The antibody Fv covered a patch of Fumarase D where one helix ends, a short loop turns and another helix begins. All structures and changes in binding described here were computed, and none was observed in an experiment.

Target sequence: MGNRTKEDELYREMCRVVGKVVLEMRDLGQEPKHIVIAGVLRTALANKRIQRSELEKQAMETVINALVK

Starting design: VH: EVQLQQSGAELVRPGASVKLSCTASGFTFTKYFMHWVKQRPEQGLEWIGRIRPSDGNTRYAPKFQDKATITADTSSNTAYLQLSSLTSEDTAVYYCTRMGPGYSGDSFYWGQGTTLTVSS VL: DIQMTQTTSSLSASLGDRVTISCRASQDIANVLNWYQQKPDGTVKLLIYYASNLQSGVPSRFSGSGSGTDYSLTISNLEQEDIATYFCQQFFSYPFTFGGGTKVEIK

Predicted complex (target, then binder):
């Protein structure tokens, strides 16, 4: 139960993170090309002033890796 | 061919208002964002703000929020920049630009510029 | 606000030279940056979009590179028609800001 529940939580967090970035990019007039999404996420992770849960950090990292291979 | 045709030069007095226009052709006006940029020799290029013509949503740089009003008329494919309470600081060349969305050079076009002179 | 810095405001070079113009952002902008050419008559034209993509119709002697905070525009073989002022602009976040410009002169 723990591993499947944690994988479901991670997947949901990955979806939330991607959705938030894409909607923000839309407001900025940026095209949500995979390279740009990954760049936005890397930039956000590097900002040490933002506190994030370990789940959010892991979701962001997993999305970056999935988008750039 | 994408074209952004801007209105002609303006000479106005301090305290007045002016409305500059930018008429778009060669693309679907409501699919792109229209931006305004101010250029003065000593201040360089300054982004004023943008409008999303599909719903009229606007964003402004903080220093222009009380100076500029951006509107769009989708029936005439025209974006407008209204500047209020004019001072000598408003003397500049004003450009309209198309910026995004899209991952191509087609997303970034500039009009020819409009010279505004504010003189007593 | 993201500050864009072009430390060289003006440079002189000979025809045929390789010219590199620098632009630095005050934070990572994820390659969300354009390069523009402004001719003396005020005409502005896109050269490079998203840091490294050459716009259609722009000569191949122009190229863009960089990542994170440091970006550059290179003219590999300077020609007379390249006399202009070159600006970078970030569109990573509002307000969209420009570098101060680099004027390129011959000789």
């Amino acid at each position: 139960m723990g591993n499947r529940t944690k994988e479901d939580e991670l997947y949901r967090e990955m979806c939330r993170v991607v959705g938030k970035v894409v909607l923000e990019m839309r407001d900025l007039g940026q095209e949500p090309k995979h390279i740009v999404i990954a760049g936005v996420l890397r930039t956000a992770l590097a900002n040490k002033r933002i506190q994030r849960s370990e789940l959010e950090k892991q979701a962001m990292e997993t999305v970056i890796n999935a988008l750039v291979k | 061919e994408v074209q952004l045709q801007q209105s002609g030069a303006e000479l106005v007095r301090p305290g007045a208002s002016v409305k500059l226009s930018c008429t778009a052709s060669g693309f679907t006006f409501t699919k792109y964002f229209m931006h305004w940029v101010k250029q003065r020799p000593e201040q360089g290029l300054e982004w004023i703000g943008r409008i999303r013509p599909s719903d009229g949503n606007t964003r402004y740089a903080p220093k222009f929020q009380d100076k500029a009003t951006i509107t769009a008329d989708t029936s005439s494919n025209t974006a407008y920049l209204q500047l209020s309470s004019l001072t000598s600081e408003d003397t500049a060349v004003y450009y309209c630009t198309r910026m995004g969305p899209g991952y191509s050079g087609d997303s970034f076009y500039w009009g020819q510029g409009t010279t505004l002179t504010v003189s007593s | 606000d993201i500050q864009m810095t072009q430390t060289t405001s003006s440079l002189s070079a000979s025809l045929g030279d390789r010219v590199t113009i620098s632009c630095r952002a005050s934070q990572d902008i994820a390659n969300v940056l354009n390069w523009y050419q402004q001719k003396p008559d005020g005409t502005v034209k896109l050269l490079i979009y998203y840091a490294s993509n050459l716009q259609s119709g722009v000569p191949s002697r122009f190229s863009g590179s960089g990542s994170g905070t440091d970006y550059s525009l290179t003219i590999s073989n300077l020609e007379q028609e390249d006399i202009a002022t070159y600006f970078c602009q970030q569109f990573f976040s509002y307000p969209f800001t420009f570098g101060g410009g680099t004027k390129v002169e011959i000789k």

Numbering ran sequentially along each chain, with antibody residues marked heavy or light. At the start, heavy R50, R52 and R59 formed salt bridges with target D27. Light CDR3 lay against target L28 and Q30, heavy CDR3 met the loop at target G29 and E31, and the light chain reached along the next helix to target V36, G39, V40 and T43.

Light F96→V gave a large predicted loss against the starting design. The phenylalanine had rested against target L28, and with valine the antibody could not be placed reliably. The shorter side chain probably left that leucine poorly covered.

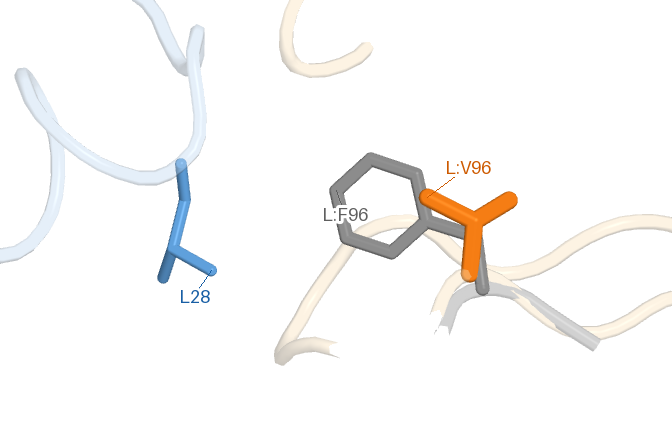
Light F96→V by target L28, overlaid on the earlier pose, with the old side chain gray, the new one orange and target residues blue. Only one of the repeated predictions is pictured each time, with dashes for its possible hydrogen bonds; a bond that most other predictions lack is treated as absent in the text.

Heavy S104→G ranked higher and became the running best. Serine had made no lasting contact, whereas the glycine backbone hydrogen-bonded to target E31, perhaps because glycine allows conformations that serine resists. Light Y50 also gained packing against target E31 and K33. In exchange, heavy G102 lost its bond to target E31, heavy R50 its bond to the target D27 backbone, and heavy Y103 its contact with target K33.

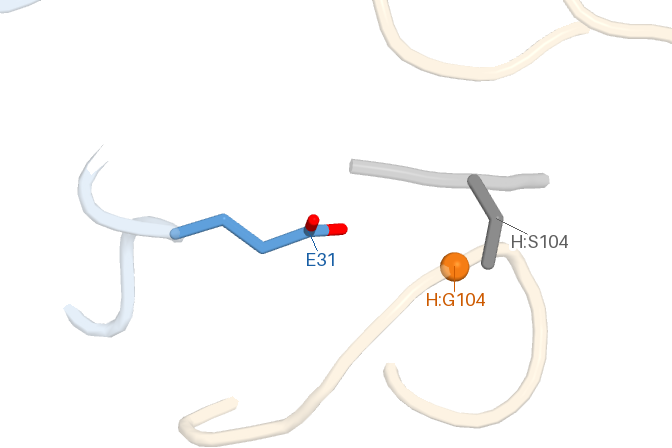
Heavy S104→G beside target E31.

With light F91→V, the modelled interface deteriorated sharply. Phenylalanine had packed against target Q30 while its backbone hydrogen-bonded to the same residue, and the mutant had no dependable pose. Valine retains those backbone groups, which suggested that the ring itself mattered.

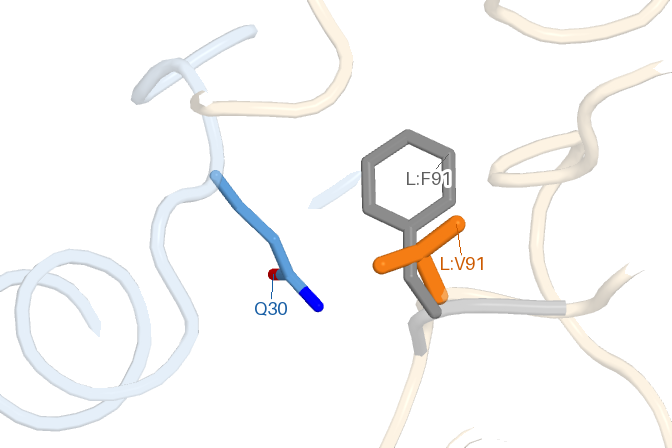
Light F91→V by target Q30, overlaid on the earlier pose.

Heavy Y103→K brought a predicted gain and was carried forward. Tyrosine had leaned on target E31, while lysine only grazed it, and light Y50 lost its packing against target E31 and K33. These thinner contacts did not explain the gain, though a positive charge near the glutamate may have helped.

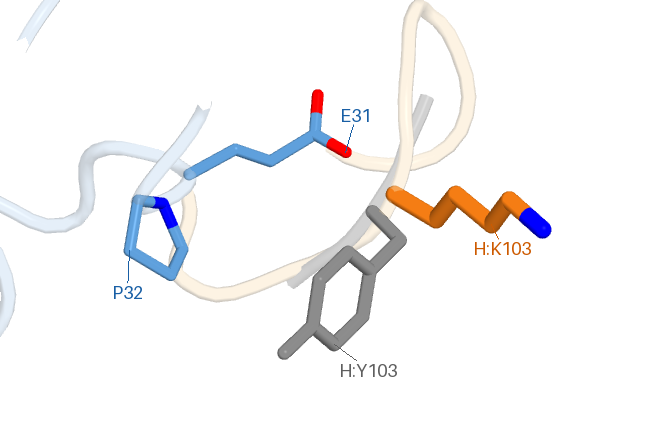
Heavy Y103→K with target E31 and P32.

Light S93→N left predicted affinity essentially unchanged and was not kept. Serine had brushed target L28, and asparagine brushed both L28 and Q30. Neither small polar side chain appeared to contribute much.

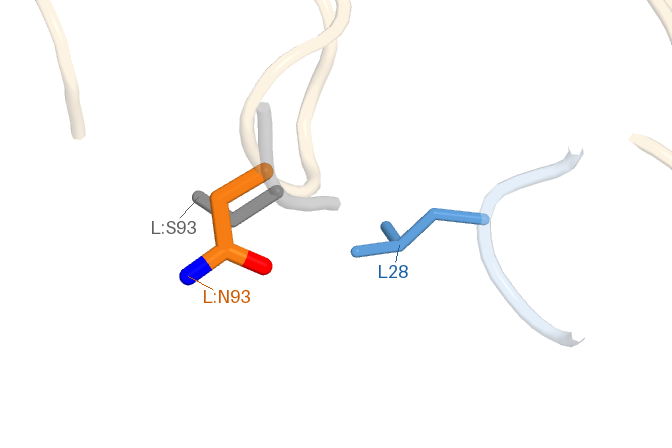
Light S93→N near target L28.

Light Y94→F ranked about level with the running best, so tyrosine stayed. Removing the hydroxyl cost the hydrogen bond to the target D27 backbone, and packing on that residue went too, but the ring still lay against target L28. The hydrophobic contact was plausibly the more useful part.

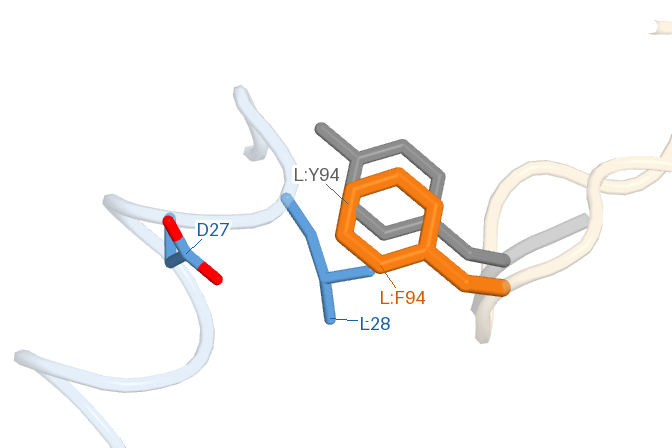
Light Y94→F with target D27 and L28.

Predicted affinity was lower for heavy P101→K. Like proline, lysine packed against target G29, and it added a hydrogen bond between their backbones. However, it also put a positive charge close to target R26. That repulsion, or the loss of proline's rigidity, may have outweighed the new bond.

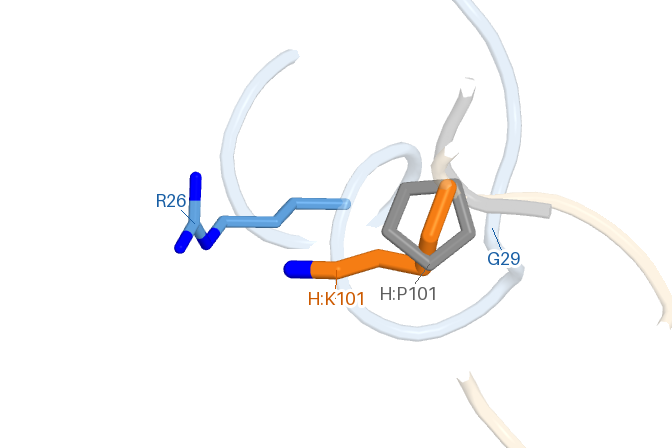
Heavy P101→K with target R26 and G29.

The double mutant light F92→V and light S93→K ranked far worse. Light F92 had covered target V40 and T43 and bonded through its backbone to target Q30, while light S93 had been marginal. No trustworthy pose emerged. Losing the ring was a plausible cause, but the substitutions were not tested separately.

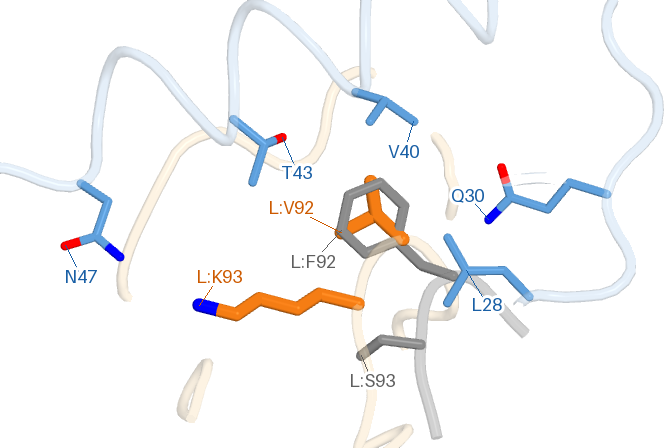
Light F92→V and S93→K with target L28, Q30, V40, T43 and N47.

Heavy F33→M produced a large predicted loss. The ring had sat against target D27 and G29, and with methionine the complex was too uncertain to interpret. A flexible, unbranched side chain may have supported this end of the helix poorly.

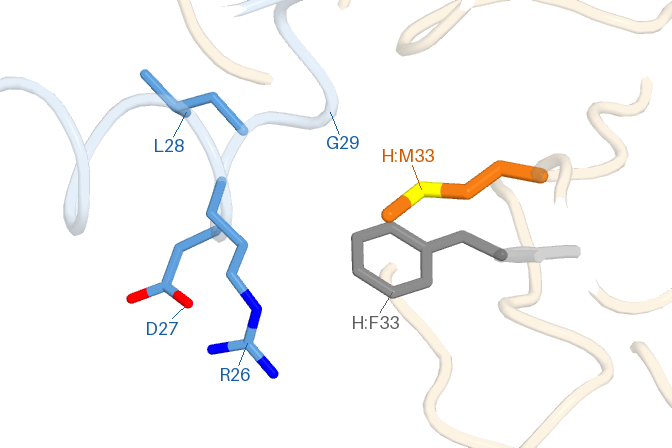
Heavy F33→M with target R26, D27, L28 and G29.

Light F91→V was tried again, now on the running best carrying heavy G104 and K103, and ranked far lower. Once more, a defined contact with target Q30 gave way to an unreliable pose, so the heavy CDR3 substitutions had apparently not made this ring dispensable.

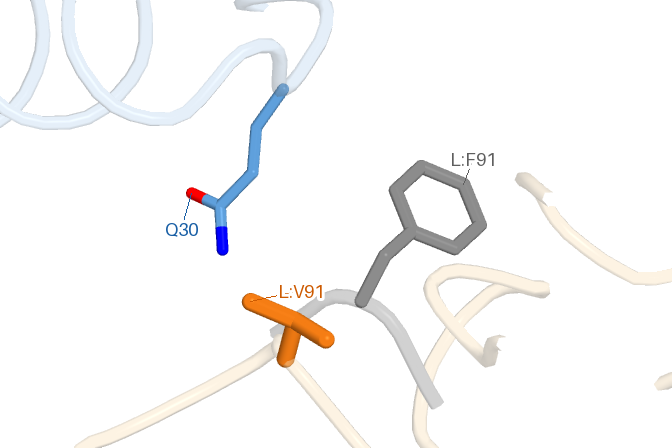
Light F91→V beside target Q30.

Heavy R50→P made the modelled interface deteriorate severely. Arginine had formed a salt bridge with target D27, and the mutant found no convincing placement. Proline removes the charge and can also distort a strand, so either effect could have been responsible.

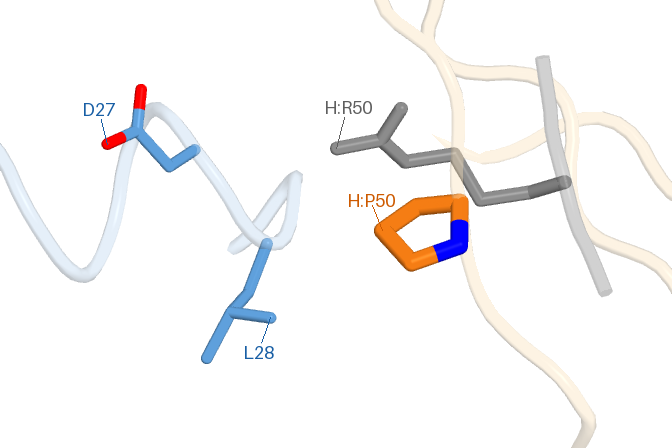
Heavy R50→P with target D27 and L28.

For light Y50→I, predicted affinity was much lower. Tyrosine had hydrogen-bonded to the target E31 backbone and packed against target V36. Isoleucine is hydrophobic but has neither the reach nor the hydroxyl, which may be why its pose remained unresolved.

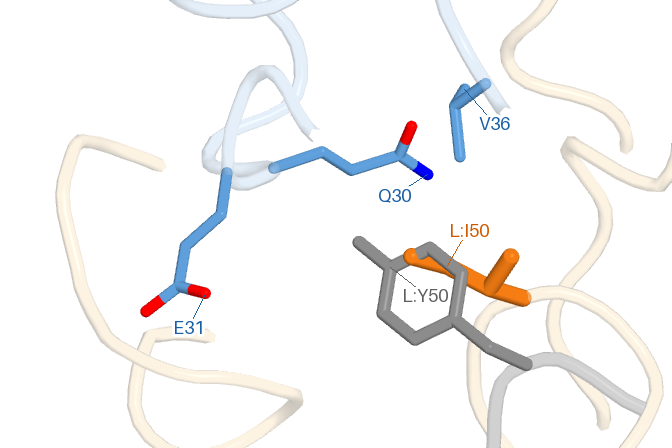
Light Y50→I with target Q30, E31 and V36.

Heavy R52→K together with light F96→Y gave a large predicted loss. The arginine had paired with target D27 and the phenylalanine had contacted target L28, but the mutant could not be positioned with confidence. Lysine keeps the charge without arginine's forked hydrogen-bonding group, and tyrosine brings a hydroxyl to a hydrophobic contact. Either conservative change, or both, could have done the damage.

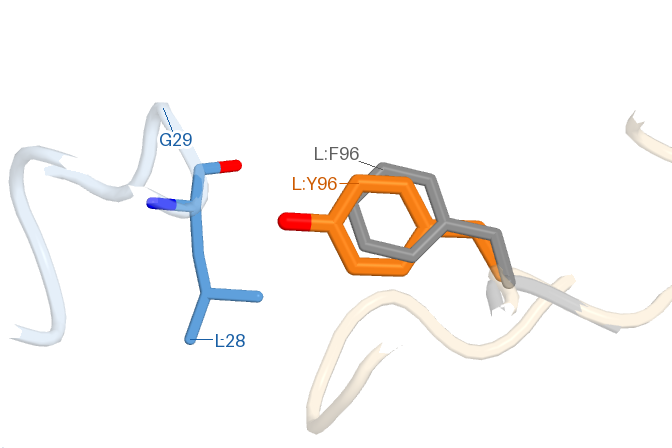
Light F96→Y with target L28 and G29, overlaid on the earlier pose.

Heavy G102→L ranked far below the running best. Glycine had only skimmed target G29 and E31, whereas leucine packed against target P32 and light Y50 regained packing on target E31. The added contacts did not account for the loss; the loop may have needed glycine's small size or backbone freedom.

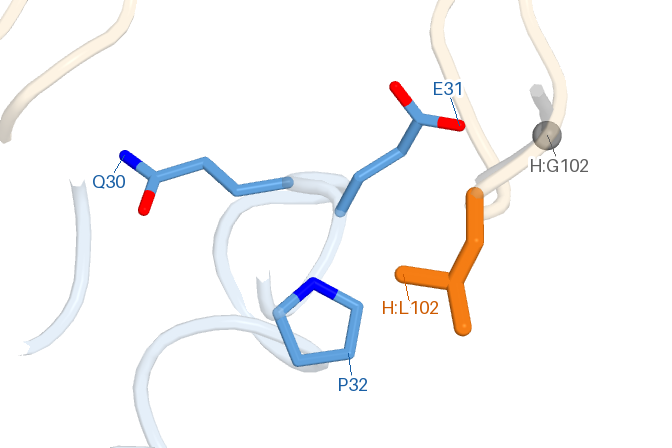
Heavy G102→L with target Q30, E31 and P32.

With heavy F33→L and light V32→I, the modelled interface improved, and both were carried forward. Leucine made only glancing contact with target R26 through G29, where phenylalanine had packed on D27 and G29. Isoleucine kept valine's contacts with target Q30 and V36, and light F92 lost its packing on target V40. The larger isoleucine may have filled its space better, and branched leucine may have fitted where methionine had not, but neither substitution could be credited alone.

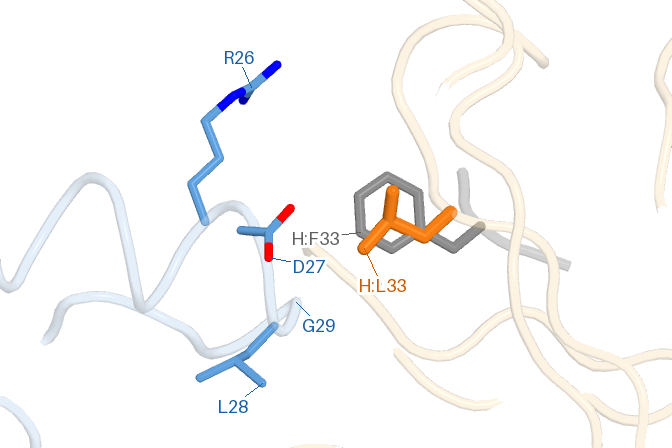
Heavy F33→L with target R26, D27, L28 and G29.

Light D28→A gave higher predicted affinity and joined the running best. Aspartate had hydrogen-bonded to target T43 in the starting design but by now only packed against it, and alanine scarcely reached it. Removing a charged group with no partner on the target may have lowered the cost of shedding water at the rim of the interface.

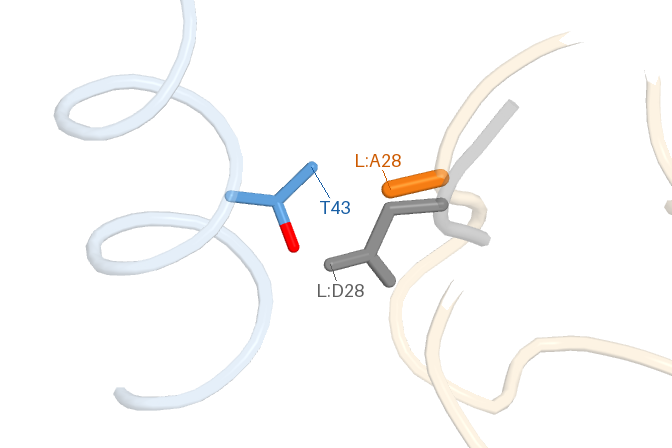
Light D28→A beside target T43.

Light Y50→K ranked far worse. The bond to the target E31 backbone and the packing on target V36 disappeared, leaving lysine in faint contact with target G29, and the antibody shifted. Heavy L33 now packed against target D27 and L28, and light Q27 hydrogen-bonded to target T43. However, heavy R50 and R59 lost their salt bridges to target D27, and heavy P101 came off target G29. Together with the isoleucine mutant, this suggested that the tyrosine helped hold the whole binding orientation.

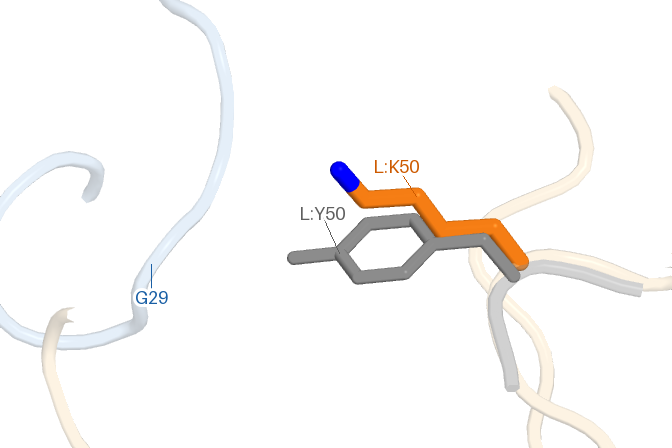
Light Y50→K near target G29, with the earlier binder overlaid on the new pose.

The best design overall carried heavy F33→L, Y103→K and S104→G with light D28→A and V32→I. It ranked far better than the start, and its interface was predicted with confidence.

Final design: VH: EVQLQQSGAELVRPGASVKLSCTASGFTFTKYLMHWVKQRPEQGLEWIGRIRPSDGNTRYAPKFQDKATITADTSSNTAYLQLSSLTSEDTAVYYCTRMGPGKGGDSFYWGQGTTLTVSS VL: DIQMTQTTSSLSASLGDRVTISCRASQAIANILNWYQQKPDGTVKLLIYYASNLQSGVPSRFSGSGSGTDYSLTISNLEQEDIATYFCQQFFSYPFTFGGGTKVEIK

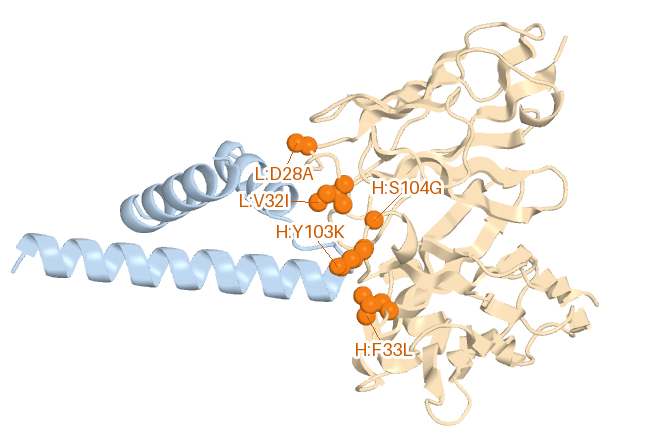
The final complex, with the target pale blue, the binder pale orange and side chains that differ from the start as orange spheres.

Overall, the predictions favored a binder that met target D27 with arginines at heavy 50, 52 and 59 and surrounded the neighboring surface with light-chain aromatics. Light F96 and a ring at light 94, either tyrosine or phenylalanine, covered target L28. Light F91 and F92 held target Q30, and light Y50 spanned the target E31 backbone and V36. Heavy CDR3 did best with proline at 101, glycines at 102 and 104, and lysine at 103 near target E31. Alanine was preferred to aspartate at light 28, and leucine at heavy 33 was favored in combination with isoleucine at light 32.

The predictions argued against trading the rings at light 50, 91 and 96 for the aliphatic or charged side chains tried, and against proline at heavy 50, methionine at heavy 33, bulk at heavy 102 or a positive charge beside target R26. Extra contacts alone were a poor guide: the favored designs preserved the charged and aromatic core while adjusting the residues around it.